Target, a recombinase family protein from Bacillaceae (possibly one domain of it): MFRQLKLAVGYIRTASLETDVENIVRLKQERISRYCTTRSILIEEIIVDRGSSGLSPLVMRIGGGMLIDYIMKGETDCIVVHHLFELSRDIEELHCLLKIFKEKGITLIDLSILDSEKML
Starting binder, a 64-residue minibinder: QQQEEEEEEDALIELNDKMLDELLELLEELKKKKGKKGKKGITKKDEKEFDKKKKELFRKAKKQ

Structure prediction before any mutation:
């Protein structure tokens, strides 16, 4: 029973430090939390990289490095993002990440996919 | 108390795995189109086009 918990890590990246960035981050955090709560997914942490380029290597971002630690240590079953390209805008990096998720059995939840028809 | 959470989430997880395969294919297509331009990364324009294809894939899978 104790080993059946699905532990999720949320990841948010914003490309710039706009004046509205904290509201944007808060709304994205609330969206991830609501999705996970509705589906009984336990959130370990929601990691935020503010003002970080999607072209910088994920491991070089402060939050991105933390996310990679979760992945490599096997401390997460699930990664939740508001949009896939928050993980990376580097095609080869993103390709490698998706392969790692498949190989390690990590569930990727991209909220933009699940809201595709009803969202603006 | 709806059972939708129990079964729809499990189905979405399985579709996400198959969708990972579809997404990997879309990324390979994008890489081929951009060639060395891919080192500039995925632009907002590329994102919008990719998102349309991604949403179409999920929409079609959902109707099964």
């Amino acid at each position: 029973m104790f080993r059946q918990l699905k532990l999720a890590v949320g990841y948010i990246r914003t490309a710039s430090l706009e004046t509205d960035v904290e509201n944007i981050v808060r709304l994205k955090q609330e969206r991830i939390s609501r999705y996970c709560t509705t589906r009984s997914i336990l959130i370990e942490e929601i990691i935020v990289d503010r003002g970080s380029s999607g072209l910088s290597p994920l491991v070089m971002r402060i939050g991105g490095g933390m996310l990679i630690d979760y992945i490599m240590k096997g401390e997460t079953d699930c990664i939740v993002v508001h949009h896939l390209f928050e993980l990376s805008r580097d095609i080869e990096e993103l390709h490698c990440l998706l392969k790692i998720f498949k190989e390690k059995g990590i569930t990727l939840i991209d909220l933009s996919i699940l809201d595709s028809e009803k969202m603006l | 108390q709806q059972q939708e959470e129990e079964e729809e989430e499990d189905a979405l997880i399985e579709l996400n795995d198959k969708m990972l395969d579809e997404l990997l294919e879309l990324l390979e297509e994008l890489k081929k189109k951009k060639g060395k331009k891919g080192k500039k990364g995925i632009t907002k324009k590329d994102e919008k086009e990719f998102d349309k294809k991604k949403k179409e894939l999920f929409r079609k899978a959902k109707k099964q």

The binder was two helices joined by a loop, and both helices lay against the target. On helix 1, Leu24 and Leu27 packed among the target's His95, Leu98 and Lys99, while Asp17 and Asp21 formed salt bridges with the target's Lys102. In the loop, Ile42 sat against Phe85, Arg89 and Ile91 of the target and hydrogen-bonded to Arg89 through its backbone. On helix 2, Glu47 paired with Arg89, Phe50 covered Leu84 and Phe85, and Lys54 formed a salt bridge with Asp110. The site was therefore mixed: greasy patches bordered by charged residues, with the edge of a strand, Thr107 to Asp110, running alongside. Structures and outcomes here were all computed; nothing was measured in a laboratory.

Each variant was compared with the best design up to that point, called the reference.

The first variant carried two helix 1 substitutions, N16D and L30I. By the model's reckoning, it was about as good a binder as the reference, which stayed unchanged. Asn16 had only grazed the target's Leu108 and Ile109, and Asp16 made no lasting contact. Ile30 kept a fainter touch on Ile91 than Leu30 had. Both positions contributed little to begin with, which probably explains the small effect.

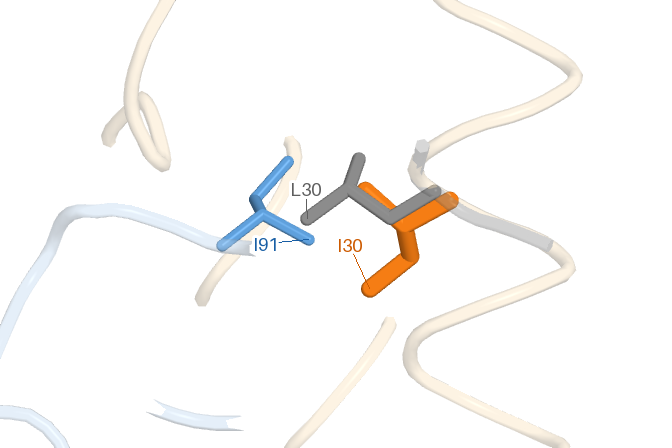
L30I beside the target's Ile91, with the old side chain gray, the new one orange and target residues blue. Dashes in these pictures mark polar contacts in a single prediction; the discussion ignores those that don't recur across predictions.

The next variant carried E9D, near the start of helix 1. Scoring E9D suggested essentially unchanged binding, and the reference was kept. Glu9 had lightly touched the target's Thr38 and Arg39; Asp9 lightly touched Tyr35 and Arg39. The charge was the same and the contact equally thin, so little was likely to change.

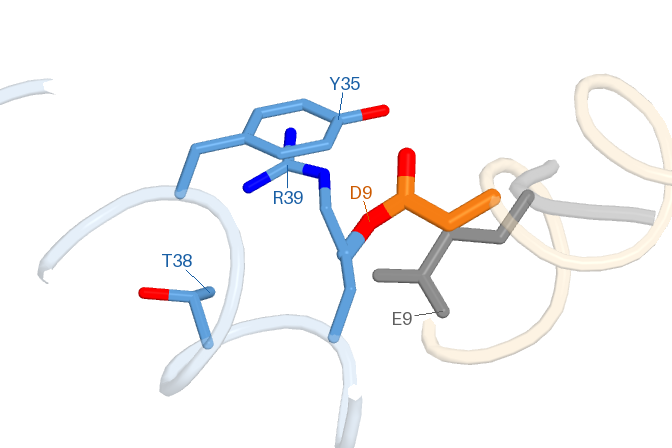
E9D near the target's Tyr35, Thr38 and Arg39.

Another variant combined E5S and E9L, both in helix 1. According to the structural model, the pair increased binding to the target, and both substitutions were carried forward. Neither Glu5 nor Ser5 had a lasting contact. Leu9, however, packed against the target's Tyr35, Arg39 and Ile109, where Glu9 had only brushed the surface. A greasy side chain probably suited Tyr35 and Ile109 better than a charged one, though the two substitutions were not tested apart.

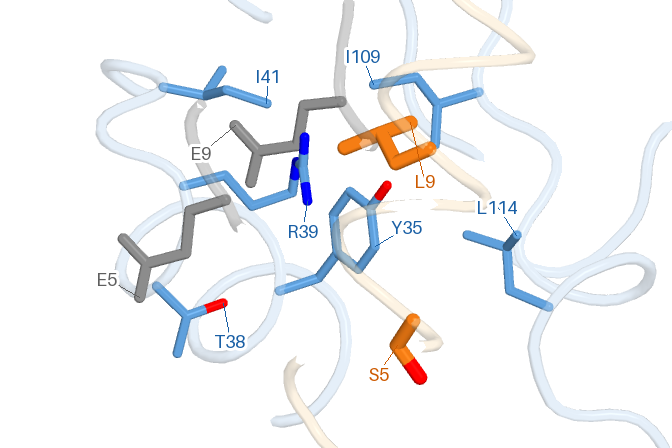
E5S and E9L, with the target's Tyr35, Thr38, Arg39, Ile41, Ile109 and Leu114.

Position 5 was then changed again, by S5W. Provided Trp5 was present, the binder's hold on the target was predicted to tighten, and the substitution joined the reference. Ser5 had touched nothing steadily; Trp5 packed against the target's Tyr35, next to the patch covered by Leu9. The likely gain was contact between two aromatic side chains. Phe58, on helix 2, lost its contact with Leu114 in the same model.

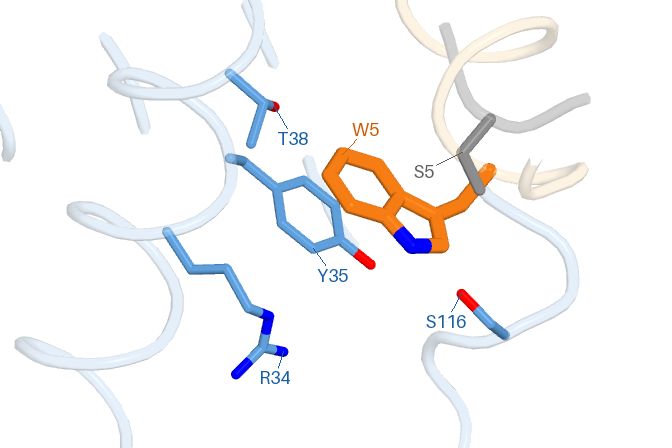
S5W, with the target's Arg34, Tyr35, Thr38 and Ser116.

E14M and L15I came together in the middle of helix 1. By the model's reckoning, this variant was a much weaker binder than the reference, and neither substitution was kept. Glu14 and Leu15 had made no lasting contacts, whereas Met14 packed against the target's Ile109 and Ile15 against Leu108. Yet the binder settled differently on the target, and Trp5 and Leu9 both lost Tyr35. The new contacts probably came at the expense of the old arrangement; which substitution was responsible was unresolved.

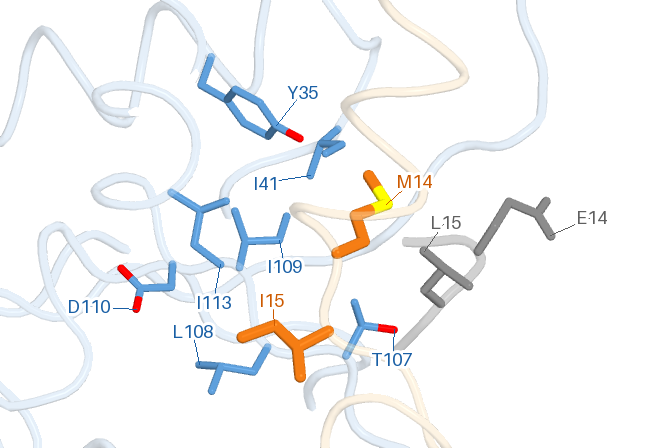
E14M and L15I, with the old binder laid onto the new pose and target residues Tyr35, Ile41, Thr107 to Asp110 and Ile113.

I42V, in the loop, was paired with K55R, on helix 2. Scoring I42V with K55R suggested poorer binding to the target, so the reference stood. Val42 kept every contact of Ile42, including the backbone hydrogen bonding to Arg89, and Arg55 still packed against Ile113 as Lys55 had. Leu9 lost Ile109, but the contacts at the two changed positions did not explain the result.

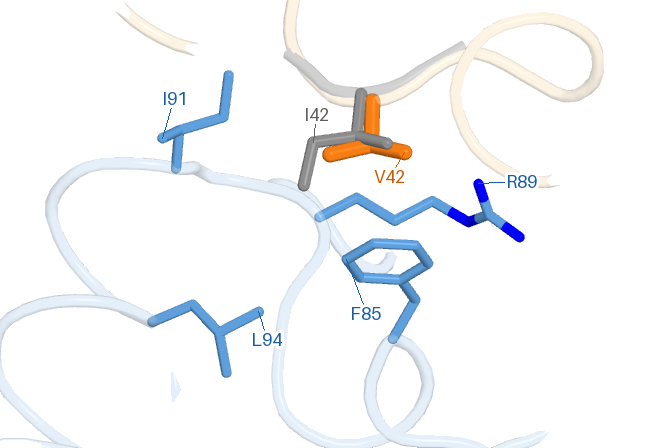
I42V in the loop, with the target's Phe85, Arg89, Ile91 and Leu94.

I13A stood alone on helix 1. According to the structural model, it decreased binding to the target, and it was dropped. Ile13 had packed against the target's Ile109; Ala13 merely grazed Thr107. The binder also shifted, and Trp5 and Leu9 lost their contacts with Tyr35. Alanine was probably too small to fill the space beside the strand.

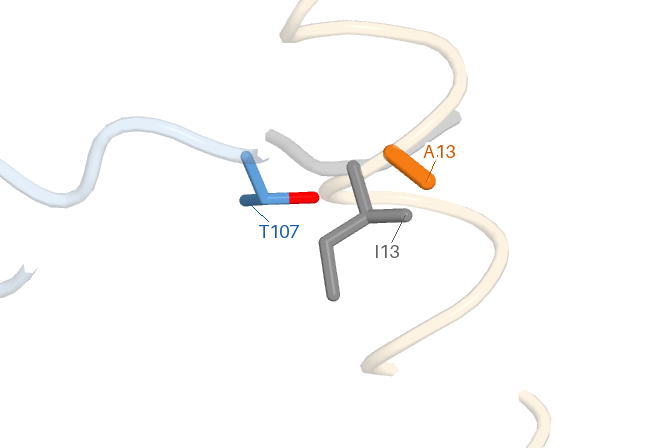
I13A near the target's Thr107, with the old binder laid onto the new pose.

D17A removed an acidic side chain from helix 1. Provided Ala17 was present, the binder's hold on the target was predicted to loosen, and Asp17 was retained. Asp17 had formed a salt bridge with the target's Lys102, while Ala17 made no lasting contact. Losing that charge pairing was the likely cause, although Trp5 and Leu9 also lost Tyr35.

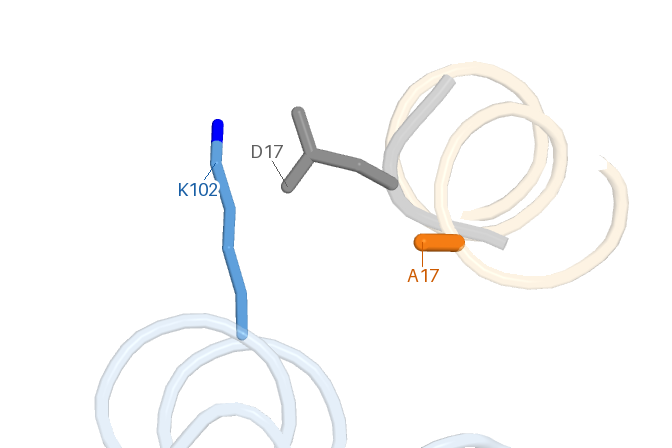
D17A beside the target's Lys102.

K55R was also tried by itself. By the model's reckoning, it was a weaker binder than the reference, and Lys55 stayed. The positive charge was preserved, but Arg55 made no steady contact where Lys55 had packed against the target's Ile113. The earlier pair with K55R had kept that contact and still ranked lower, so the lost packing was not a full explanation.

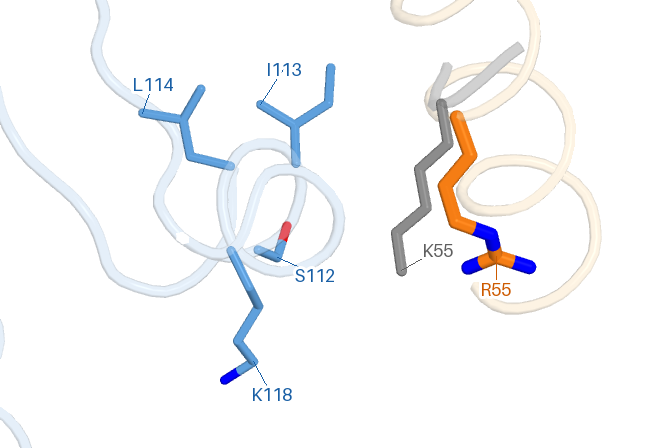
K55R, with the target's Ser112, Ile113, Leu114 and Lys118.

I13A returned together with L15I, both on helix 1. Scoring the pair suggested poorer binding to the target, and neither was adopted. Ala13 again gave up the contact with Ile109, while position 15 touched nothing steadily before or after. Trp5 also lost Tyr35. The small alanine was the likelier source of the loss, given its result alone, but any share from L15I was unknown.

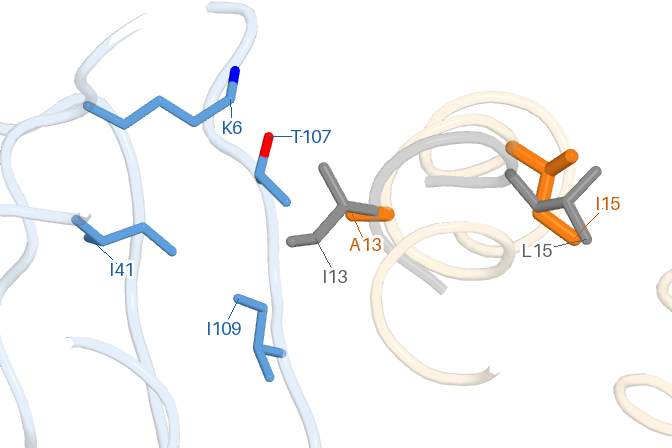
I13A and L15I, with the target's Lys6, Ile41, Thr107 and Ile109.

L12M, on helix 1, was combined with I42V in the loop. According to the structural model, the pair left binding about where it was, and the reference was not changed. Leu12 had packed against the target's Ile109 and Ile113; Met12 kept both and added Asp110 and Leu114. Val42 again reproduced the contacts of Ile42. Each swap exchanged one greasy side chain for another, which probably explains the tolerance.

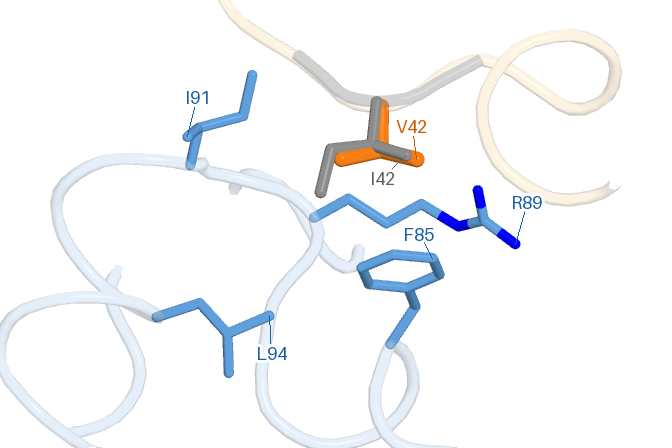
I42V, here combined with L12M, with the target's Phe85, Arg89, Ile91 and Leu94.

D21L and E28Q altered two acidic positions on helix 1. Provided both were present, the binder's hold on the target was predicted to loosen greatly, and both were rejected. Asp21 had formed a salt bridge with the target's Lys102; Leu21 still packed there but had no charge to offer. Gln28 kept its packing against His95 but lost the hydrogen bond Glu28 had made. The binder shifted as well. The missing charge at position 21 was a plausible cause, not an isolated one.

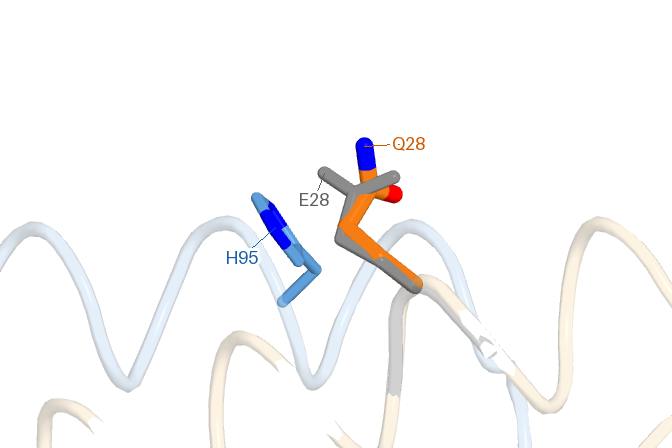
E28Q beside the target's His95.

D17E was joined with I42N. By the model's reckoning, this variant was a much weaker binder than the reference, and it went no further. Glu17 kept the negative charge but made no steady contact with Lys102. Asn42 still hydrogen-bonded to Arg89 and packed against Ile91, yet no longer packed against Phe85. A polar side chain probably suited that greasy pocket poorly, but the binder also moved, and the two effects could not be separated.

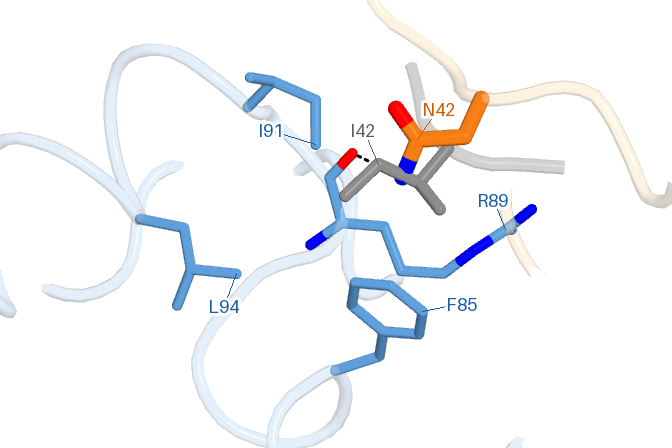
I42N in the loop, with the target's Phe85, Arg89, Ile91 and Leu94.

K54Y fell on helix 2. Scoring K54Y suggested roughly unchanged binding, and Lys54 remained in the reference. Lys54 had formed a salt bridge with the target's Asp110 and a hydrogen bond to Ser112; Tyr54 gave up both but packed against Asp110 and Ile113. Trp5 and Leu9 lost Tyr35, while Glu8 gained a salt bridge with Arg39. New contacts may have offset the old.

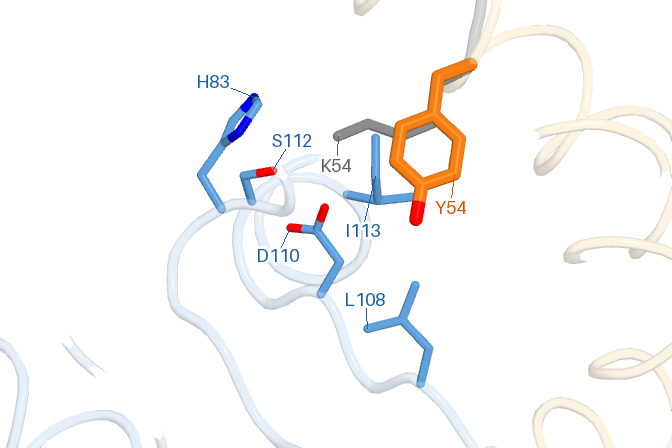
K54Y, with the target's His83, Leu108, Asp110, Ser112 and Ile113.

D17Y put an aromatic ring at position 17. According to the structural model, it decreased binding to the target, and Asp17 was kept. Tyr17 only grazed the target's Gly105 and lost the salt bridge with Lys102. As with alanine, the absence of a negative charge was the probable reason.

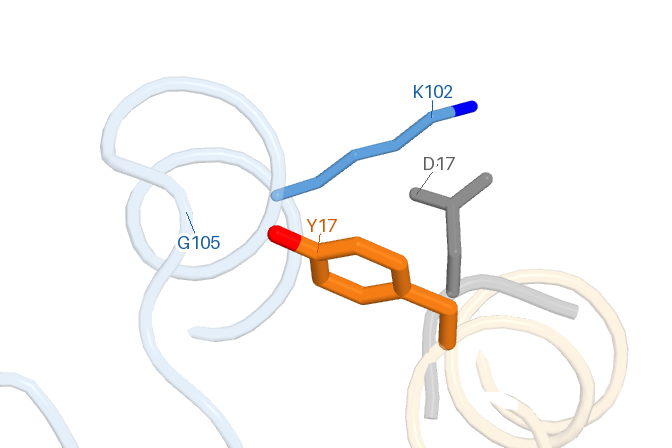
D17Y, with the target's Lys102 and Gly105.

E28K reversed the charge at position 28. Provided Lys28 was present, the binder's hold on the target was predicted to stay about the same, and Glu28 was left in place. Glu28 had hydrogen-bonded to the target's His95 and packed against it; Lys28 hardly reached it. That contact was apparently dispensable.

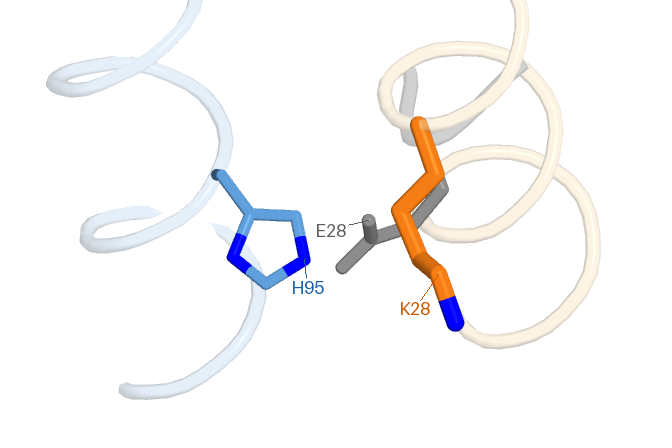
E28K beside the target's His95.

N16Y, on helix 1, was paired with E47N, on helix 2. By the model's reckoning, this variant was a much weaker binder than the reference, and neither substitution was taken up. The side chain of Asn16 had hydrogen-bonded to the backbone of the target's Ile106 and Leu108; Tyr16 instead bonded to Tyr35 and packed against Ile109. Asn47 kept a hydrogen bond to His83 but lost the salt bridge with Arg89. The binder shifted too. Tyrosine's bulk and the lost charge were both plausible causes, untested separately.

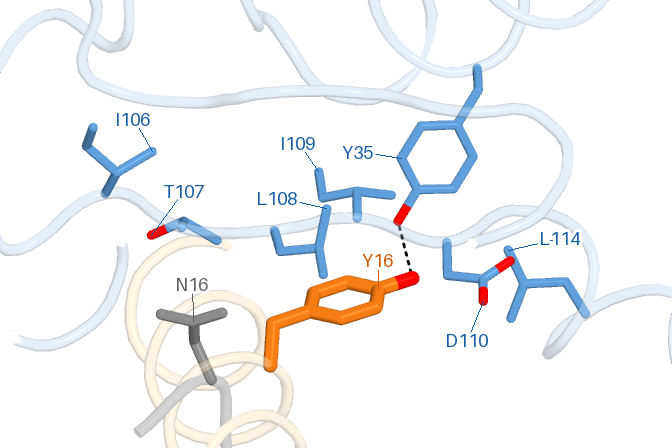
N16Y, with the target's Tyr35, Ile106 to Asp110 and Leu114.

The best design overall was therefore the starting binder with Trp5 and Leu9, predicted to bind far better than the start: QQQEWEEELDALIELNDKMLDELLELLEELKKKKGKKGKKGITKKDEKEFDKKKKELFRKAKKQ

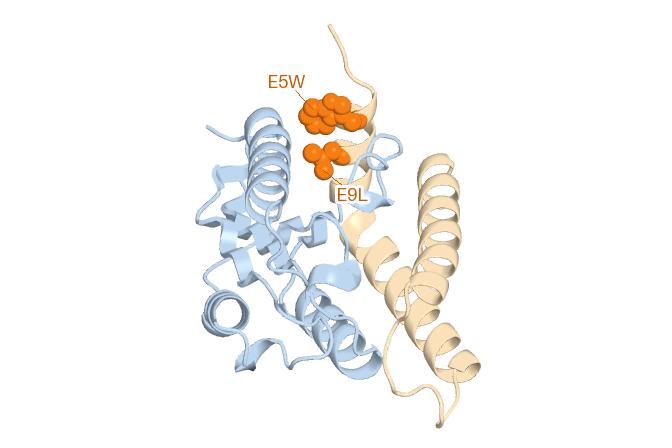
The whole final complex, target pale blue and binder pale orange, with side chains that differ from the start as orange spheres.

The predictions favored a binder that covers the target's Tyr35 and Ile109 with greasy side chains at the start of helix 1: tryptophan at position 5, and probably leucine at position 9, where the gain came alongside E5S. Position 13 called for a bulky greasy residue, since alanine lowered the ranking both times. Position 17 favored aspartate facing Lys102; alanine and tyrosine each cost binding, and glutamate failed only in company with I42N. Aspartate at 21, asparagine at 16 and glutamate at 47 looked worth keeping, with less certainty, because their replacements were tested in pairs. In the loop, isoleucine or valine appeared to suit position 42, and asparagine was suspect. Lysine was favored over arginine at 55, for reasons the contacts left unclear. Positions 28 and 54 tolerated the single changes tried, so they may offer room for other needs. The main things to avoid were shrinking position 13, removing the charge at 17, and judging a substitution by its new contacts alone: E14M with L15I gained several and still ranked far lower.